# A nanobody against a MarR family regulator

## The starting interface

The target is a MarR family winged helix-turn-helix transcriptional regulator from Actinomycetes, possibly a single domain of it. The binder is a 118-residue nanobody (VHH).

Target sequence: MTQLHVMRARQLFRDLGLHPGHELLMMYLWDTGPRRQSDLAAAFDTDSASMTRTVQRLERAGFVRRRPDPSDGRATLVETTPAGMALRGQVEKLWADLEDVTTGDMTQDERRVLLHGLERVEDNLAARQRPDPASAD

Starting nanobody: QVQLQESGGGLVQAGGSLRLSCAASGTLSSDSVMGWYRQAPGKEREFVATIDTGGSAAYADSVKGRFTISRDNAKNTVYLQMNSLKPEDTAVYYCAVLNFVGRARWYWGQGTQVTVSS

Modelled complex:
């Protein structure tokens, strides 16, 4: 997955009022299927409290749900909802449209610069666009 | 734009049933998702159920087996049949639509009160 594909997914998520980085978690779940919340924290190299907050935000937004793990009732599985799977379809369409547009690929160095710039933009937007839990647009 | 009109809330005894409905006006994409969320006093809004245009549904664990979501694509209307209601189900229930016509966006209803007395 290229850095440009990540950037296009972030734009779609931003339009939905989601935080930067939520697209990466959703893409991971689309690839892996249901995962323990602890395994997600490990995969994204973050603490359990931070992953809990991220999962709760996605769950409130309707893109994931949590349920007890049948193999260990103390563990929590995180999985996509029908809305989360519909979002996959939209992201894949954006990626296909992107691939149709271009006559030239960015170099590896250009992609690195873009990814770094996107991370800076993401940080700025996250500081200003935290959604209200009760928000209704 | 999508506008939502909810109906069917009210007061019911524990063990009873209610049927919520929500009609969406406007154009929905073929991959739109309709659903229900609820918010009890002092709690955050929580997922209840969603359904896509193909009839694929998901439910919160707390309502699975008791609630059934269905969708009439011709009327752009989603229904929530709520059986075996418990006092814990007392909340404002919000209709929600995730639409992809134009930009991707959630649309929310005004909410309808469901109160389950013991």

Numbering runs sequentially along each chain and follows no antibody scheme. All structures and binding effects here are computational predictions, not measurements.

The nanobody's CDR3 lies against the target's helices: L98 meets A83 and loop residue F63, F100 meets A86 and Q90, and A104 meets L16. Its W106 rests on F63 and A83 and hydrogen-bonds to the A61 backbone. From CDR1, D31 hydrogen-bonds to target Q90 and V33 touches A83. From CDR2, A58 sits on target P82 and Y59 makes a backbone hydrogen bond to R65. The framework contributes too, including a salt bridge from E44 to target R60.

Substitutions always refer to the nanobody. Each design is built on and compared with the reference, the best design so far, which is initially the starting sequence.

## CDR1 and CDR3 beside A83 and Q90

V33Y/W106S sends computed binding sharply down, and the design cannot be placed reliably on the target. In the reference, both residues contact target A83. Tyrosine may crowd that spot, while serine gives up the indole's broad nonpolar surface and probably its hydrogen bond to the A61 backbone.

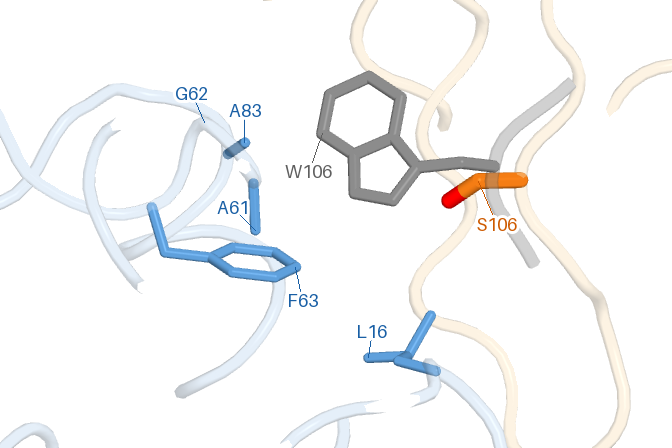
W106S overlaid on the reference pose near target A61, F63 and A83, with the old side chain gray, the new one orange and target residues blue. These views use one predicted model apiece and draw its polar contacts as dashes; the text counts only contacts that most of the models share.

A57L/F100Y is strongly disfavored by the calculation, which finds no dependable binding mode. CDR2 residue A57 only grazes target P82, whereas F100 lies against A86 and Q90. The added hydroxyl may lack room or a partner there, though the larger leucine could also be responsible.

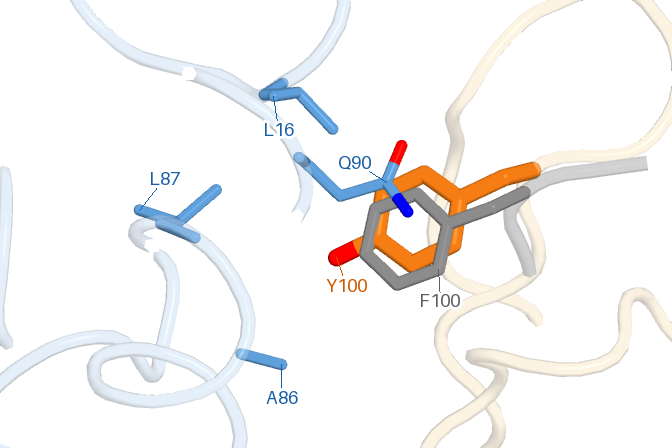
F100Y beside target L16, A86, L87 and Q90.

F100Y/A104P is predicted to bind much more weakly, with an uncertain pose. Proline replaces the alanine next to target L16 and restricts the CDR3 backbone. Tyrosine at 100 is shared with the previous design, which casts suspicion on it without isolating its effect.

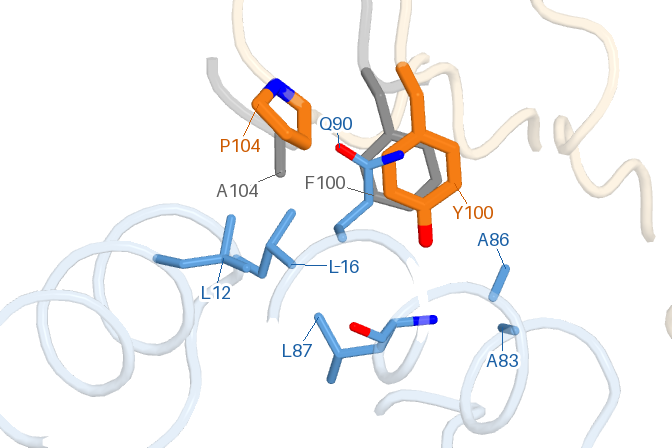
F100Y/A104P among target L12, L16, A86, L87 and Q90.

For D31W/A58R the predicted effect is negative, and the complex is poorly defined. Tryptophan cannot accept a hydrogen bond from target Q90 as aspartate can. Arginine at 58 replaces a methyl group on target P82 with a long cation, which nearby target R65 may repel.

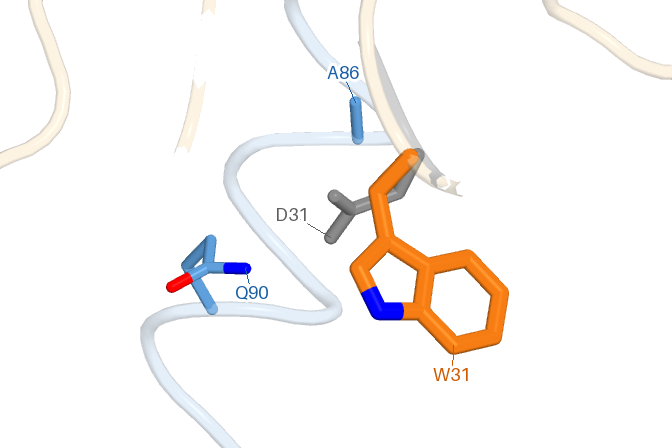
D31W overlaid on the reference pose near target A86 and Q90.

## CDR2 along P82 and R65

S56A/Y59F leaves computed binding about the same. Alanine loses the serine's glancing contact with target P82, and phenylalanine only brushes R65, without the earlier backbone hydrogen bond. Neither interaction seems essential in this setting. The reference is kept.

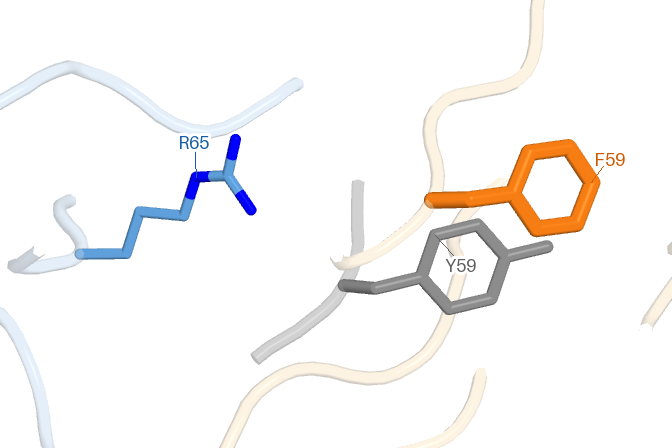
Y59F next to target R65.

D52N/V101P is predicted to be tolerated, without a gain, and is not carried forward. In CDR2, asparagine just reaches target P82, where aspartate has no consistent contact. CDR3 position 101 stays clear of the target as either valine or proline, which may explain the indifference.

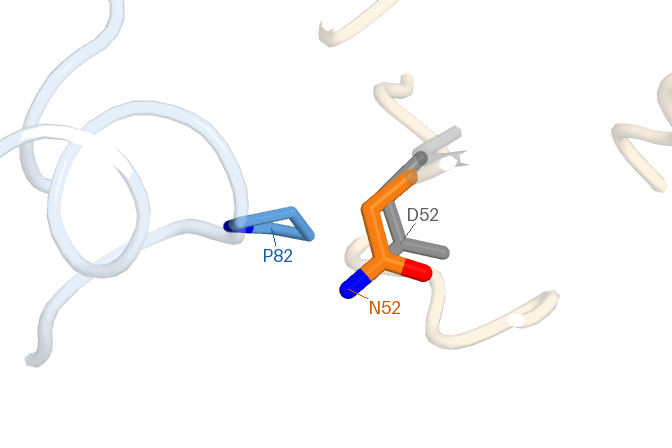
D52N next to target P82.

With S56M/A104V, computed binding goes down and the pose becomes unreliable. Both side chains grow, one at the edge of target P82 and one directly against L16. Branched valine may fit poorly where alanine sits, but methionine's share is unknown.

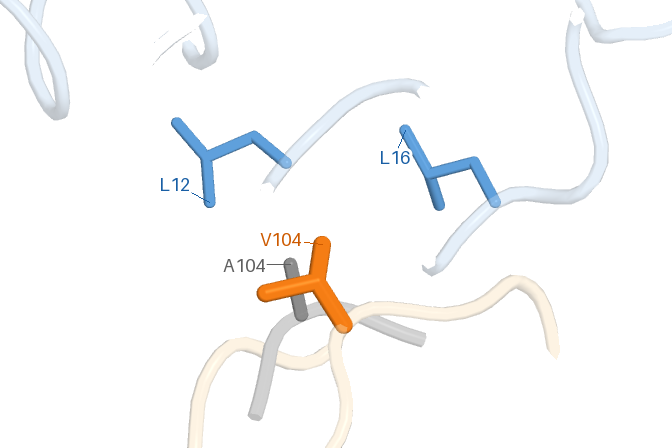
A104V beside target L12 and L16.

V33A/A58F is predicted to be severely damaging, leaving no well-defined complex. Alanine shortens the side chain that reaches target A83, while phenylalanine brings a ring to the close contact with P82. A gap at one site or crowding at the other is plausible.

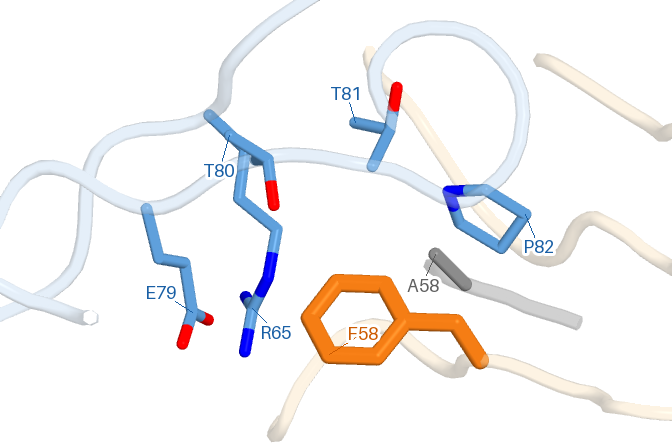
A58F near target R65, T81 and P82.

## CDR3 against L16, F63 and the A83–Q90 helix

The calculation heavily disfavors Y59F/L98W and cannot settle on a pose. Y59F appears earlier in a neutral design, so L98W is the likelier cause. Leucine fits against target F63 and A83, where a rigid indole may be too large.

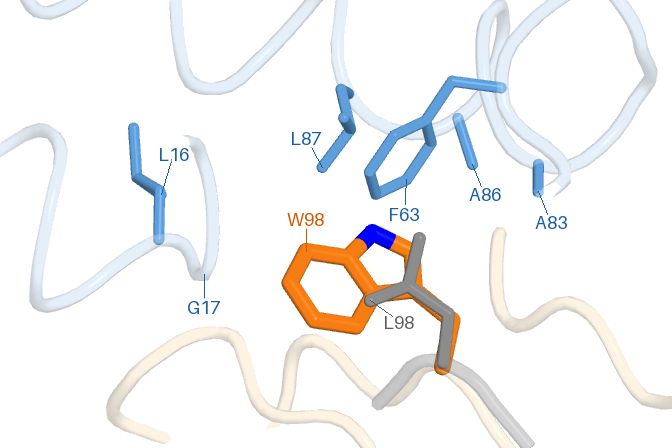
L98W among target L16, F63, A83 and L87.

D31Y/F100L has a large negative predicted effect, and its placement is uncertain. Both substitutions alter contacts with target Q90: one removes the hydrogen-bonding carboxylate, and the other exchanges a flat ring for a smaller, branched group. Their effects cannot be separated.

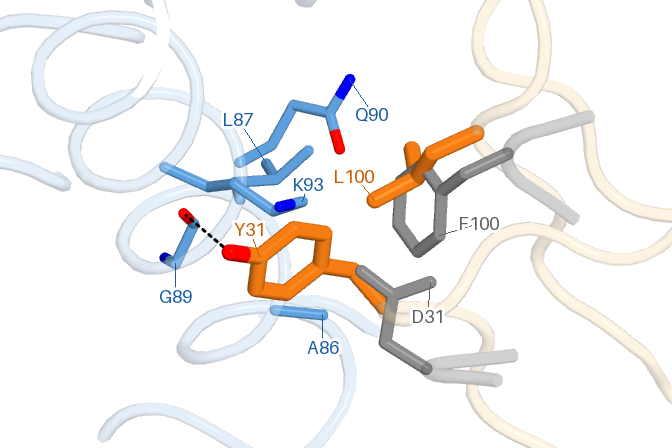
D31Y/F100L near target A86, L87 and Q90.

Computed binding falls steeply for D31L/A104W, with no trustworthy pose. Leucine offers target Q90 no hydrogen bond, and tryptophan puts the largest side chain where a methyl group meets L16. All three replacements of A104 are bulkier and appear in disfavored pairs, suggesting limited space.

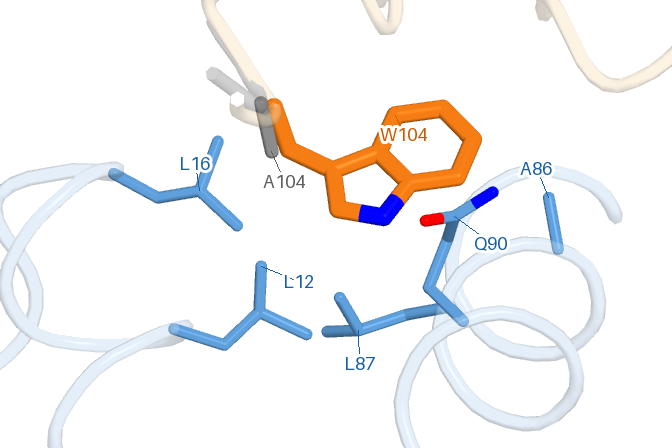
A104W overlaid on the reference pose near target L12, L16 and L87.

L98I/R105L is predicted to bind far more weakly, and its binding mode is unresolved. Isoleucine keeps a nonpolar group for target F63 and A83 but branches closer to the backbone. R105 only skims target L16. These contacts do not readily explain so large a loss.

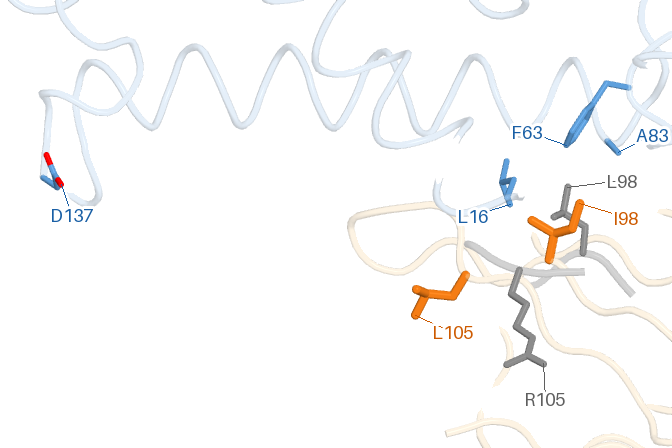
L98I/R105L with target L16, F63 and A83.

T50S/L98D is strongly disfavored by the calculation and lacks a reliable pose. Serine trims a methyl group from a CDR2 residue in faint contact with target T81 and P82. Aspartate seems the greater liability, since burying a charge against target F63 and A83 would cost it water without supplying a partner.

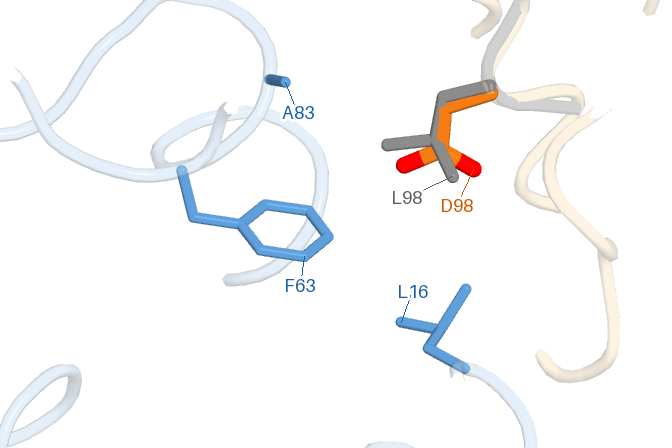
L98D overlaid on the reference pose near target L16, F63 and A83.

## Around A61, G62 and R65, and the adjoining helices

Y59D/W106M is predicted to bind much more tightly and becomes the reference. Aspartate keeps the backbone hydrogen bond to target R65 and adds a salt bridge to it. Methionine loses the hydrogen bond to the A61 backbone and only lightly touches target L16, A61 and F63. The charge pair is the most evident explanation, although the flexible methionine may also let the surfaces settle differently.

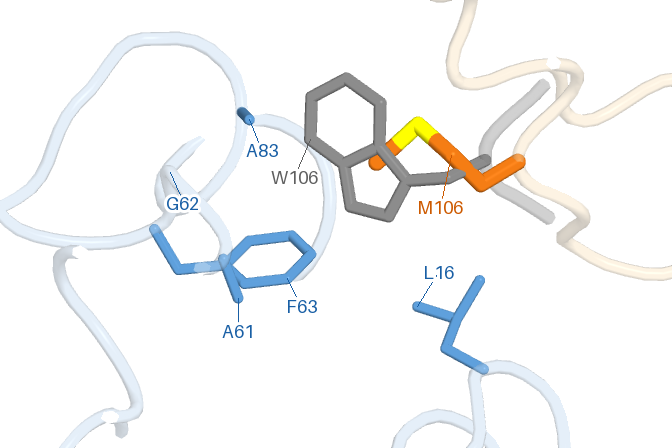
W106M beside target L16, A61, G62, F63 and A83.

A57M/L98I is predicted to be highly damaging, with no dependable pose. In the new reference, L98 lies against target L16 and A83, while A57 still just grazes P82. The recurrence of L98I suggests that leucine's shape matters, but both designs with a longer residue at 57 also fare badly.

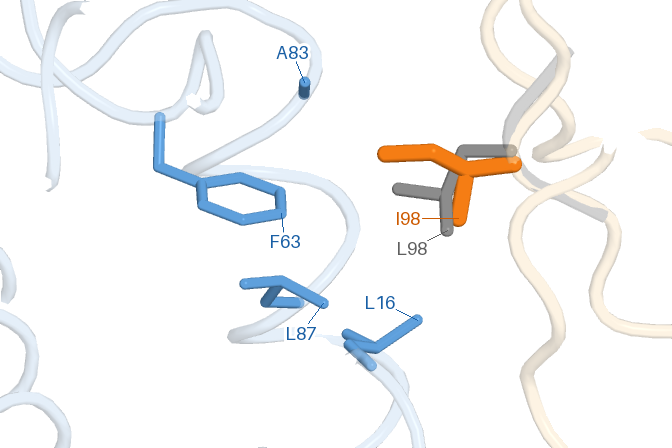
L98I among target L16, F63, A83 and L87.

With S29D/T50N, computed binding goes up substantially, and both substitutions join Y59D/W106M in the reference. In CDR1, aspartate makes marginal contact with target Q90, where serine has no consistent contact. Asparagine trades threonine's faint contacts with target T81, P82 and A83 for a hydrogen bond to the G62 backbone. An amide suits exposed loop backbone and may account for the gain, though it is not tested alone.

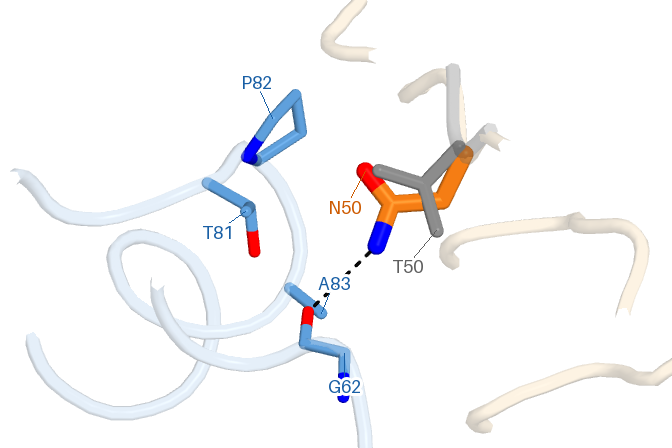
T50N near target G62, T81, P82 and A83.

For D59F/F100L the predicted effect is negative, so the reference stands. Phenylalanine at 59 loses both the salt bridge and the backbone hydrogen bond to target R65. Leucine at 100 still meets target Q90 but no longer lies against A86 and L87, and the nanobody's L98 loses its contact with L16. Both the polar and the nonpolar losses probably contribute.

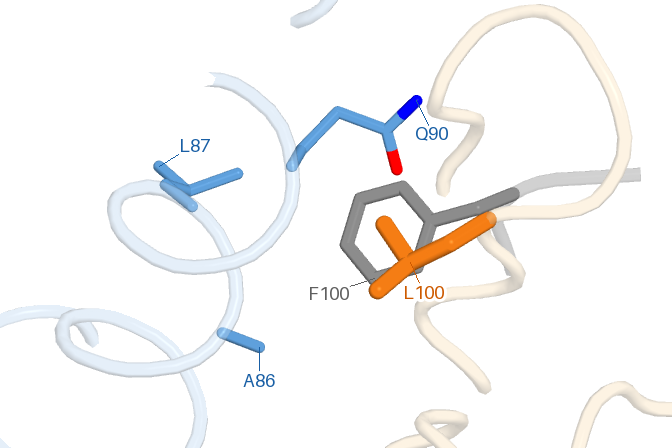
F100L beside target A86, L87 and Q90.

## The resulting interface

The best design overall carries S29D/T50N/Y59D/W106M. It is predicted to bind much more tightly than the starting nanobody, with a confidently modelled interface.

Final nanobody: QVQLQESGGGLVQAGGSLRLSCAASGTLDSDSVMGWYRQAPGKEREFVANIDTGGSAADADSVKGRFTISRDNAKNTVYLQMNSLKPEDTAVYYCAVLNFVGRARMYWGQGTQVTVSS

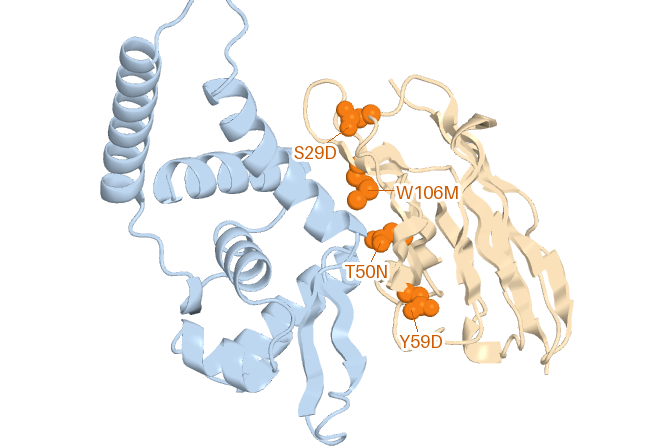
The whole final complex, with the target pale blue, the nanobody pale orange and the side chains that differ from the start as orange spheres.

## What the target wants from a binder

Because substitutions come in pairs, preferences at single positions are inferences.

On the helical face, the predictions favor closely fitted nonpolar side chains. The nanobody's L98 lies against target L16 and A83, F100 against A86, L87 and Q90, A104 against L16, and V33 against P82 and A83. Position 106 does not need tryptophan, as methionine serves in the best design.

Around that face, they favor polar partners: aspartate at 59 for target R65, asparagine at 50 for the G62 backbone, and aspartate at 31 for Q90. The final model also pairs the nanobody's E44 with target R60 and its R103 with D15, while framework Y37 and F47 cover the R60–G62 stretch and hydrogen-bond to its backbone. These last four positions are never varied.

The predictions argue against added bulk at 57, 58 or 104, against resizing V33, and against large or nonpolar replacements for D31. They also disfavor tyrosine or leucine at 100 and a charged, larger or differently branched residue at 98.